Designing a minibinder against an Acidiphilium WD40 repeat protein

A methionine on one of the target's strands lay where a phenylalanine, a proline and an arginine of the starting binder all converged. The target was a WD40 repeat domain-containing protein from Acidiphilium, and the binder was a minibinder of 82 residues. All structures and outcomes here were computed rather than measured, with each effect judged from a predicted interface.

Target sequence: MDVAAAQAPPPLHDLLGVSFVFNTTVNALVWDGDVACFGLADGAVARLTSQWPGAPRLVPRPGGGIEIIASAAPPPPPVIIGAHRTPTLSLAADPLGGVVSGGADGRFLRLADGSVMQLAERARRRINAVAAGRGGRRAFAGGRQVDQLGPDQKRLTMPGPVASLCYDPSGLHLAIGYDGGVSLEACAIRQAPRFEAPGPFRLICWDADGARVAAAAPGGCVAVRSRAEDVWRTIDVPIRATAMGFTSDGVLVIAGAEGVYLWDAPGGARPFAIGFDGRQAVGPIACHPRLGLVACADRAGGVVLGRPGLRDVMLIRDAGSAPVALAFARNGEALAFATMDGEAGTVLLPDLLFRPAQGGRGDMK

Starting binder sequence: MELRLYVKDDRITGRAVDDDGNEVEFIGEVIDKDEDGNYLVEFRIFVNGKPRRVMRSRYPESFFIPDLIRYGRAVAIEYLER

Predicted complex (target, then binder):
């Protein structure tokens, strides 16, 4: 009579994860290599390594098997960097290493190589959106103004307050979300046509090759544009989007408190069908950079991992304080999370975990 | 507690030892694969060298390796903390 005891394996975080509690709100989360970086409401940036002596190890063995060695060695505490005098509002990973940050103090900073460098300061302007692109391109925004630094120094004024910035993978195109629309800035002089719609566009993501960009506003407007075509399209979703991303194989994931939806042209958006034991997928989400995997919250405050098109999920984090942010490391081998109550952590997700079972093979049916 | 797992092919073996020297060992083997993508795994569990239990568990193909690892940890905790 042992069948019932085996239904729900414990969360992967119990084996391969770490967490800490910050005594302040986490406003932003990005990765700098194998270090998760958390922008804090007290003005700090916290750095939590996913690698330390005594960390759990997954080791491929010459015979083709995988050995897992899990010890109870504690992780080091996060390293706290006193970055801003006021809340840290925004972070972005820098392709040249490190992160850039914006604060309510009007400072635009780069945190790299153990140092803090001020790149710009704008008195009386909260820096609520930042981005970094290839080639040393960096951008920040506050109010209606966007400043680009690096090879192509520019200042732009948007028709409304700026809510988001995102460079494409090449760094040659900057997407700008604002209250009233979305603008695409090529690093050439001429500006691309804007998409105009109500509400601040707080969410922007590019697909893996930069061929498409998506943007979303809290009122439920989701727009997608191919760069090869000068047309924005809208996608109807029955949710207020709070997180969005493209999977590595081009599926747009749109998520909020009401659920998670998938879109791949030419069809309409459809629910992410993760249904088991009362778990319902909600935002936030993160898309694995290579494996077609999607991490999302569930309604109970857990974190799960799934694949579009399959119902199966793996539990990463058990129920608790509601996640507000998820992010994969650039190499996909770790996931970071932050919650409403200031819990933050990481879980290791090396590619070895996702090898197909022998004889059962990972056929995509 | 220190936990070591080894996964190869359709088999997992595990060993956990607590600070007092109590030991759990287990062997999990796939005994069936259904067409819905689920594997049925049979675990044989030994505590301090003595057979304790045989259990069966079902896992989706999509996350087979990480599900085995997570279950192996659960077995180690359950039988060491008793």
């Amino acid at each position: 009579m042992d069948v019932a005891a085996a239904q729900a394996p414990p969360p992967l975080h119990d084996l391969l994860g770490v967490s800490f509690v910050f005594n302040t709100t986490v406003n932003a989360l990005v990765w700098d290599g194998d270090v998760a970086c958390f922008g804090l409401a007290d003005g700090a940036v916290a750095r939590l390594t996913s690698q330390w002596p005594g960390a759990p190890r997954l080791v491929p063995r010459p015979g083709g098997g995988i050995e897992i060695i899990a010890s109870a060695a504690p992780p080091p505490p996060p390293v706290i960097i006193g970055a801003h005098r006021t809340p840290t509002l925004s972070l972005a990973a820098d392709p040249l290493g490190g992160v850039v940050s914006g604060g309510a103090d009007g400072r635009f900073l780069r945190l790299a190589d153990g140092s803090v460098m001020q790149l710009a300061e704008r008195a009386r302007r909260r820096i609520n959106a930042v981005a970094a692109g290839r080639g040393g391109r960096r951008a920040f925004a506050g109010g209606r103004q966007v400043d680009q630094l690096g090879p192509d120094q520019k200042r732009l004024t948007m028709p409304g307050p700026v809510a988001s910035l995102c460079y494409d993978p090449s760094g040659l195109h900057l997407a700008i979300g604002y209250d009233g629309g979305v603008s695409l800035e090529a690093c050439a002089i001429r500006q691309a046509p804007r998409f105009e719609a109500p509400g601040p566009f707080r969410l922007i993501c590019w697909d893996a090759d930069g061929a498409r960009v998506a943007a979303a506003a809290p009122g439920g407007c989701v727009a997608v544009r191919s760069r090869a075509e000068d047309v924005w399209r809208t996608i109807d979703v029955p949710i207020r989007a709070t997180a969005m991303g493209f999977t590595s194989d081009g599926v747009l994931v749109i998520a909020g408190a009401e659920g998670v939806y998938l879109w791949d042209a030419p069809g309409g958006a459809r629910p992410f069908a993760i249904g088991f034991d009362g778990r319902q997928a909600v935002g936030p989400i993160a898309c694995h950079p290579r494996l077609g995997l999607v991490a999302c919250a569930d309604r109970a405050g857990g974190v799960v991992l799934g694949r579009p098109g399959l119902r199966d999920v793996m539990l990463i984090r058990d129920a608790g304080s509601a996640p507000v942010a998820l992010a994969f490391a650039r190499n996909g081998e770790a996931l970071a999370f932050a919650t409403m109550d200031g819990e933050a952590g990481t879980v290791l997700l090396p590619d070895l975990l996702f090898r197909p079972a022998q004889g059962g093979r990972g056929d995509m049916k | 507690m220190e936990l070591r797992l080894y996964v190869k092919d359709d088999r997992i073996t595990g060993r956990a030892v607590d600070d007092d020297g109590n030991e759990v060992e287990f062997i999990g083997e796939v005994i069936d694969k259904d067409e819905d993508g689920n594997y049925l795994v049979e675990f044989r569990i030994f505590v301090n060298g003595k057979p304790r239990r045989v259990m069966r568990s079902r896992y989706p193909e999509s996350f087979f390796i990480p599900d085995l690892i997570r279950y192996g940890r659960a077995v180690a905790i359950e039988y060491l903390e008793r």

That methionine was target M314. Binder F63 rested against it and against target L293, L305, G306, D312, V313 and F354, while binder P66 and R70 reached it from a helix. The binder's first strand paired with a target strand, with backbone hydrogen bonds from binder L3, L5 and V7 to target A70, I68 and I66. Its fifth strand ran beside the target's N-terminal segment. Every mutation below was made in the binder, and each trial was built on and compared with the best design so far.

Trial 1 combined D9P and P66G, and the modelled interaction got weaker. Proline at binder position 9 touched target Q358, as the aspartate had. Glycine at 66 gained a backbone hydrogen bond to target L353 but gave up the proline ring's packing on target M314 and L353, and binder L3 lost its bond to target A70. Removing nonpolar surface and loosening the helix could explain the result, although neither mutation was tested alone. Both were discarded.

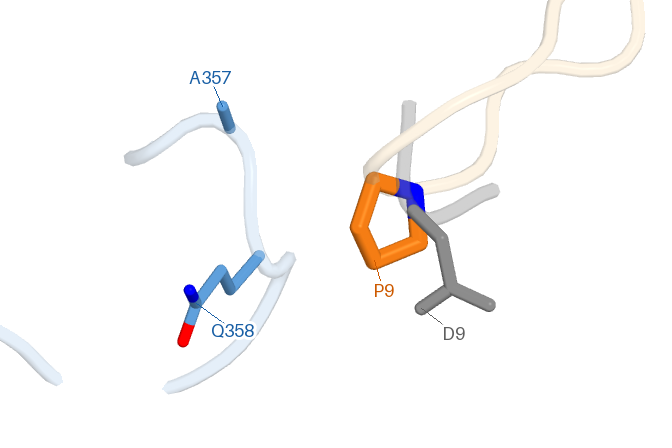
D9P beside target A357 and Q358, with the old binder laid onto the new pose, the old side chain in gray, the new one in orange and target residues in blue. Each close-up shows one of several predicted models, with close polar atoms joined by dashes; only those that persist from model to model count as bonds in the text.

Trial 2 introduced S57A and R73L, a pair predicted to strengthen binding. Binder R73 had lain against target D14 and L15 and hydrogen-bonded to the D14 backbone. Leucine lost that bond but kept both neighbours and added target P10, which suggested that a nonpolar side chain suited this spot between a proline and a leucine. Alanine at binder position 57 only grazed target A6, where serine had packed. The two contributions could not be separated, and both mutations were carried forward.

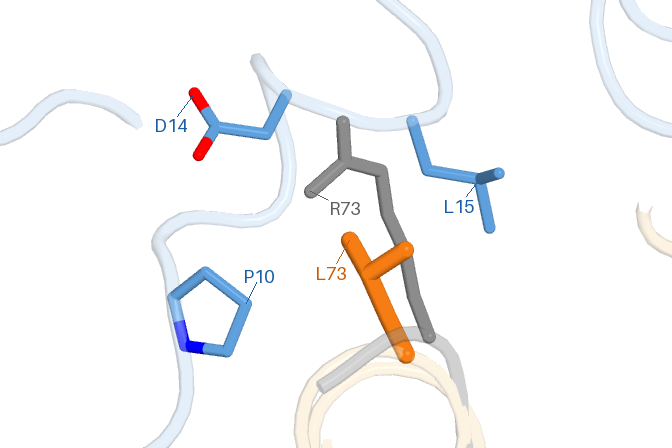
R73L with target P10, D14 and L15.

In trial 3, M55K and R70K were expected to reduce affinity sharply. Binder R70 had hydrogen-bonded to the backbone of target P9 and P10 while lying against target P9, P11, L12, M314 and L315. Lysine kept only the packing on P9 and M314, plausibly because its amine could not replace arginine's broad, flat group of hydrogen-bond donors. Lysine at binder position 55 lost methionine's contact with target A6, and binder V54 lost its backbone bond to target A4. Neither mutation was kept.

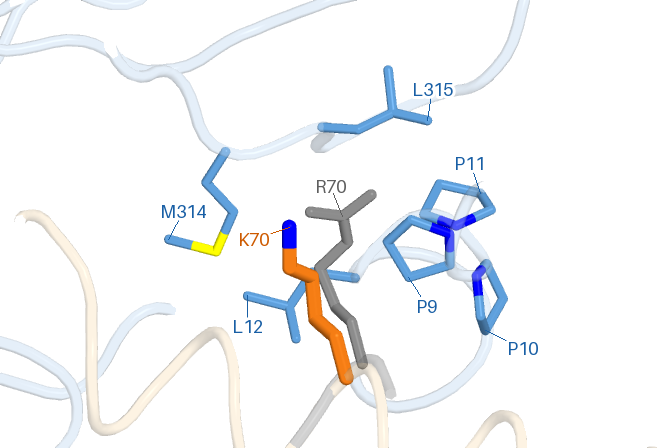
R70K among target P9, P10, P11, L12, M314 and L315.

Trial 4 made V54I and M55L, which were predicted to be tolerated, with essentially no change. Binder V54 had packed against target M1 and V3 and bonded to the target A4 backbone, whereas isoleucine merely brushed target M1 and D2. Leucine at binder position 55 traded target A6 for a faint contact with V3. New packing of binder I65 on target I66 and of binder P66 on target F354 may have offset these losses. The best design so far stayed as it was.

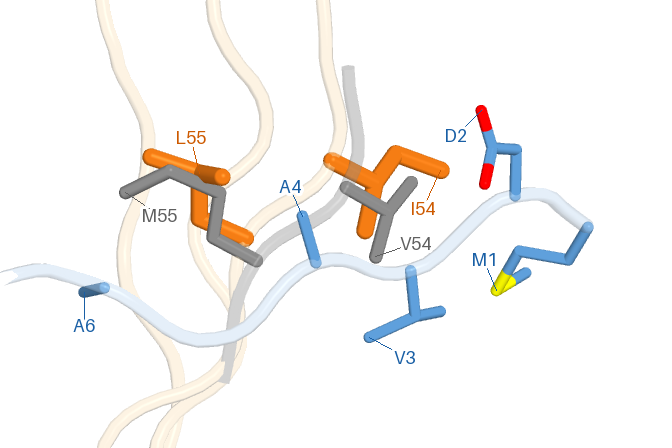
V54I and M55L alongside target M1, D2, V3, A4 and A6.

Trial 5 paired L3Q with E78D and was predicted to be severely damaging. The variant could not be placed reliably on the target, so there were no new contacts to read. Beforehand, binder L3 had made a backbone bond to target A70, and binder E78 had no lasting target contact. Glutamine can make the same backbone bond, so the leucine side chain may have helped hold the strand in position. Aspartate is also a poorer helix former than glutamate. The pair was dropped.

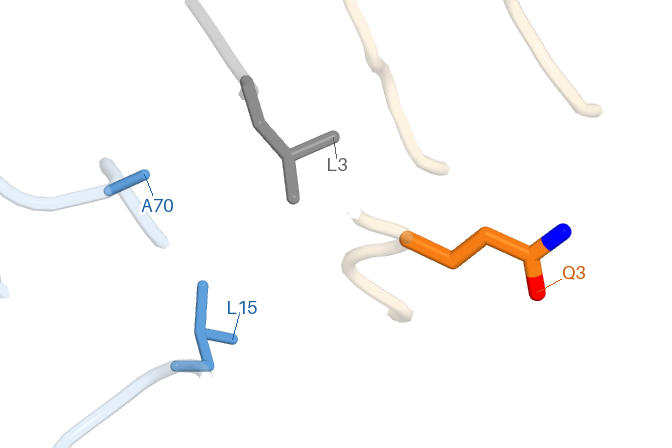
L3Q near target L15 and A70, with the variant laid onto the earlier design's pose.

With V7F, R56M, F63V and R70Y in trial 6, the modelled interaction became much weaker. The binder shifted, and valine at its position 63 touched only target D312, probably being too small to fill the phenylalanine's hydrophobic pocket. Tyrosine at binder position 70 kept the hydrogen bond to target P10 but not the one to P9. Binder M56 lost the backbone bond to target A6, while binder F7 retained the one to target I66. No mutation could be blamed individually, and none was retained.

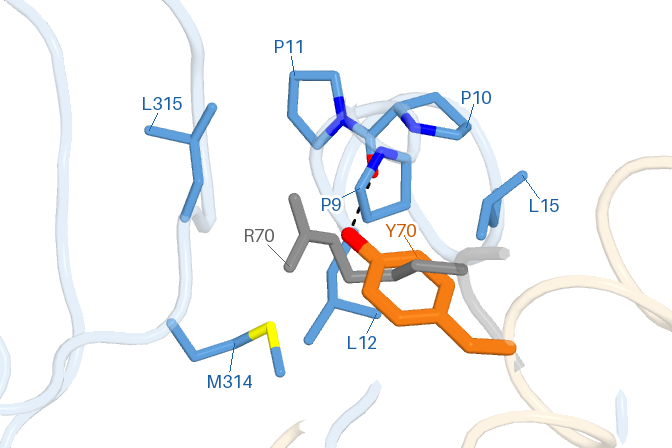
R70Y with target P9, P10, P11, L12, L15, M314 and L315.

Trial 7 tested K8M and V54R, which were predicted to weaken binding. Binder K8 had hydrogen-bonded to the backbone of target G63 and lain along G64 and G65. Methionine, with no side-chain donor, kept only the G65 contact. Arginine at binder position 54 just skimmed target D2, giving up valine's packing and backbone bond, and binder R56 lost its own bond to target A4. Both the glycine-rich stretch and the N-terminal segment of the target seemed less well held, and the mutations were set aside.

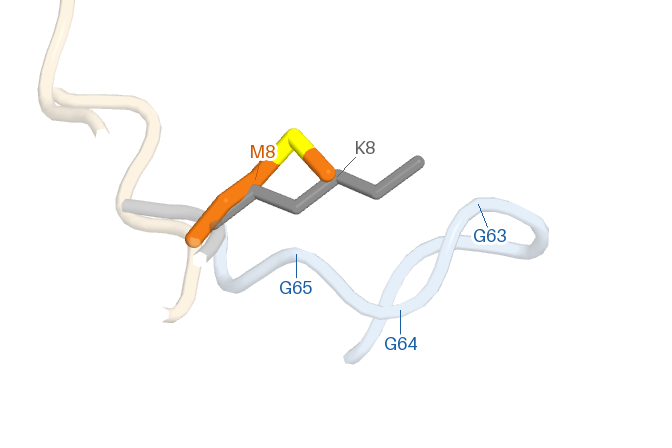
K8M next to target G63, G64 and G65.

The mutations in trial 8, Y6W and M55T, were expected to reduce affinity. Binder Y6 had spread across target R61, G65, I66 and E67 and hydrogen-bonded to the G64 backbone. Tryptophan touched only R61, perhaps because it was bulkier and lacked the hydroxyl. Threonine at binder position 55 made no stable target contact, and the backbone bond between binder V54 and target A4 disappeared again. This variant was not carried forward.

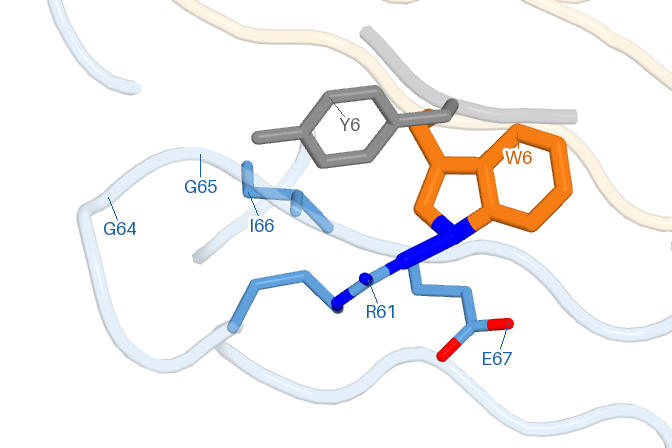
Y6W with target R61, G64, G65, I66 and E67.

Trial 9 brought together R53S, F63E, A74P and E78R, and was predicted to weaken binding greatly. The pose moved, and glutamate at binder position 63 left the hydrophobic pocket, touching target L310 and bonding through its backbone to D312. A charge is costly to bury, especially beside another acid, which offered one likely explanation. Binder S53 lost arginine's light contacts with the target's N-terminus. Binder P74 packed against target P9 and P10, though proline may have strained the helix, and binder R78 bonded to the backbone of target A8. All were discarded.

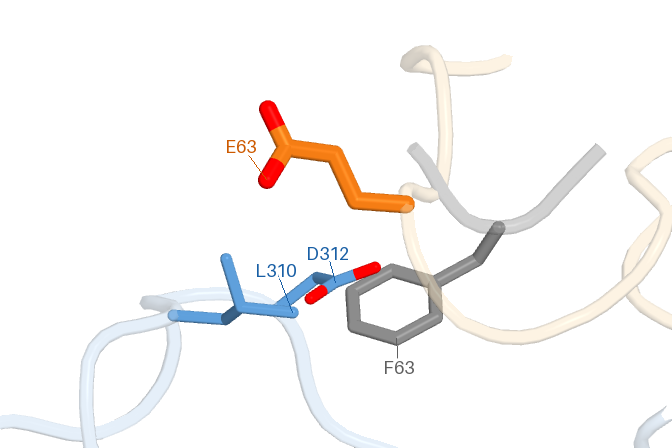
F63E with target L310 and D312, the old binder laid onto the new pose.

Trial 10 consisted of I45L, R52S, P66L and Y71D, a set predicted to be highly damaging. Binder Y71 had rested on target A6 and P9, nonpolar partners ill suited to aspartate, which scarcely reached P9. Leucine at binder position 66 added target L12 and F354 to the proline's contacts, but binder F63 lost target L293, so the extra bulk may have disturbed the neighbouring fit. Binder positions 45 and 52 had little or no target contact before or after. The best design so far was unchanged.

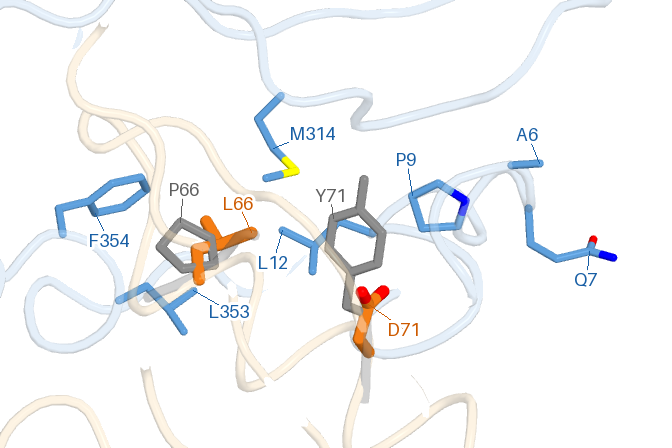
P66L and Y71D with target A6, Q7, P9, L12, M314, L353 and F354.

Trial 11 combined V7I, V54I, I69A and V75I, which together were predicted to be advantageous. Isoleucine at binder position 54 kept valine's contacts and added a backbone bond to target D2. Yet V54I had brought no such gain alongside M55L in trial 4, so its effect apparently depended on context. Binder I7 preserved the bond to target I66, binder A69 loosened the contact with target I68, and binder I75 stayed off the interface. Elsewhere, binder I65 gained target R355. These contacts did not single out a cause, and all four mutations were carried forward.

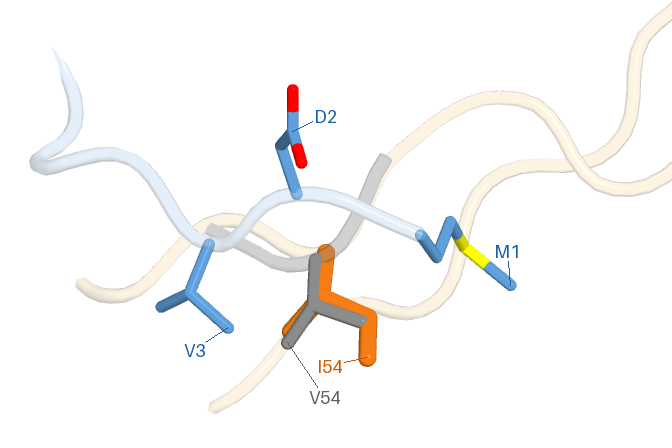
V54I beside target M1, D2 and V3.

In trial 12, Y59L and I77R were expected to enhance affinity. Binder I77 had made no lasting target contact, but the longer, positively charged arginine reached target D14 and formed a salt bridge. This restored a basic partner to an acid that had lost one with R73L. Binder position 59 stayed clear of the target in both forms, so the salt bridge was the likelier explanation, although an effect of Y59L on the fold could not be excluded. Both mutations were kept.

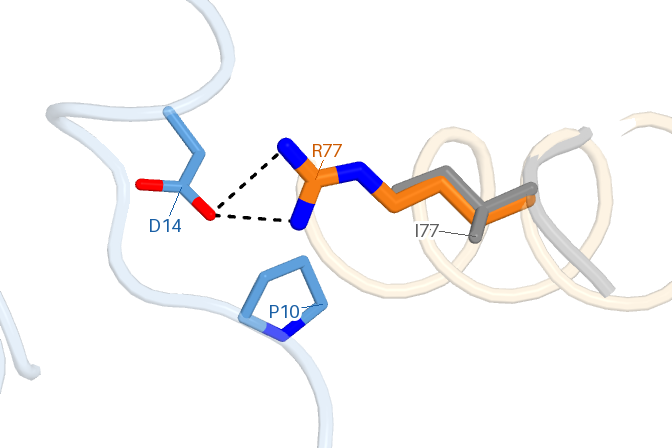
I77R with target P10 and D14.

Trial 13 made A69E and L73F, and the modelled interaction got far weaker. Glutamate at binder position 69 pressed against target L15 and I68, which alanine had only grazed, probably placing an unpaired charge in nonpolar surroundings. Phenylalanine at binder position 73 met the same target residues as leucine, P10, D14 and L15, and may have crowded them. Closer contact did not imply suitable chemistry, and neither mutation was adopted.

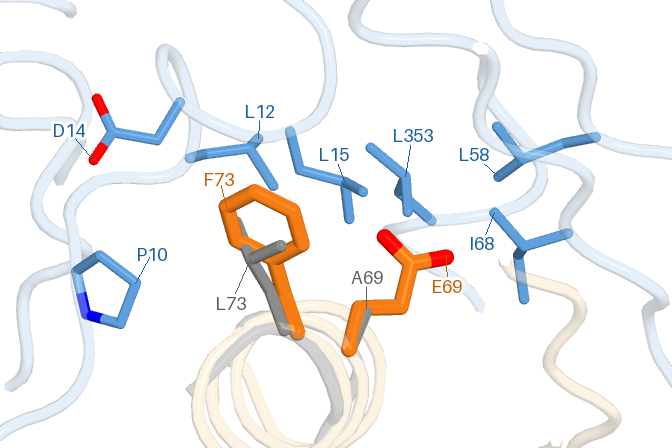
L73F and A69E among target P10, L12, D14, L15, L58, I68 and L353.

Trial 14 introduced L3D and R53E, which were expected to reduce affinity drastically. No reliable placement of the binder emerged. Binder R53 had only light contacts with target M1, D2 and A4, though a glutamate there might have repelled D2. As in trial 5, a polar residue had replaced binder L3, whose backbone paired with target A70. That repetition pointed to a need for a hydrophobic side chain, but each case included a second mutation. The pair was rejected.

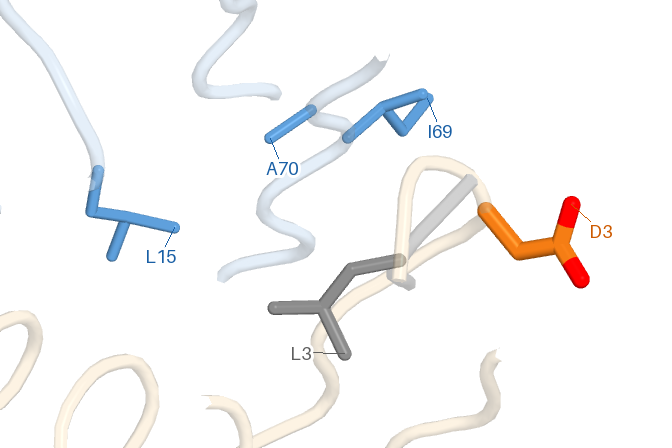
L3D near target L15, I69 and A70, with the variant laid onto the earlier design's pose.

The best design overall came from trial 12. It carried V7I, V54I, S57A, Y59L, I69A, R73L, V75I and I77R, had a confidently modelled interface, and was predicted to bind far more strongly than the starting design.

Final binder sequence: MELRLYIKDDRITGRAVDDDGNEVEFIGEVIDKDEDGNYLVEFRIFVNGKPRRIMRARLPESFFIPDLARYGLAIAREYLER

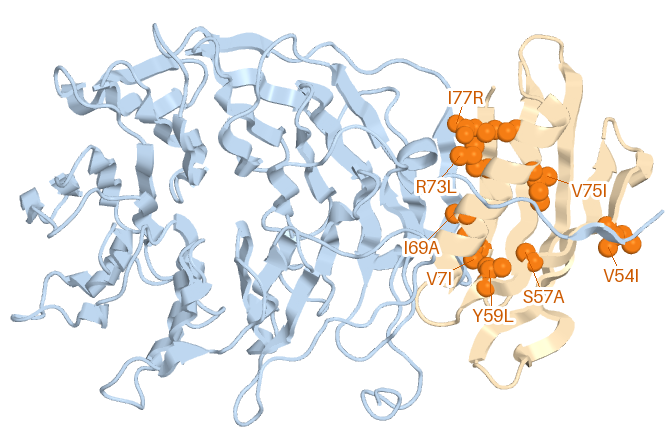
The whole final complex, with the target in pale blue, the binder in pale orange and side chains that differ from the start as orange spheres.

The predictions favored a binder that paired backbones with the target in two places: binder positions 3, 5 and 7 with target A70, I68 and I66, and binder positions 54 and 56 with target A4 and A6. Along these binder strands they favored leucine at 3, tyrosine at 6 and lysine at 8 to bond to the target's glycines, and nonpolar residues at 54 and 55. Around target M314, they favored binder F63 in the hydrophobic pocket, a compact proline at 66, and arginine at 70 to bond to the backbone of target P9 and P10. Further along the binder's helix, they preferred tyrosine at 71, leucine at 73 and arginine at 77 opposite target D14.

Designs fared worse in the predictions when they included polar residues at binder position 3, acids at 63, 69 or 71, a small residue at 63, positive charges at 54 or 55, or the replacements tried for P66 and R70. Because every trial changed several residues at once, these preferences remained inferences about the individual positions.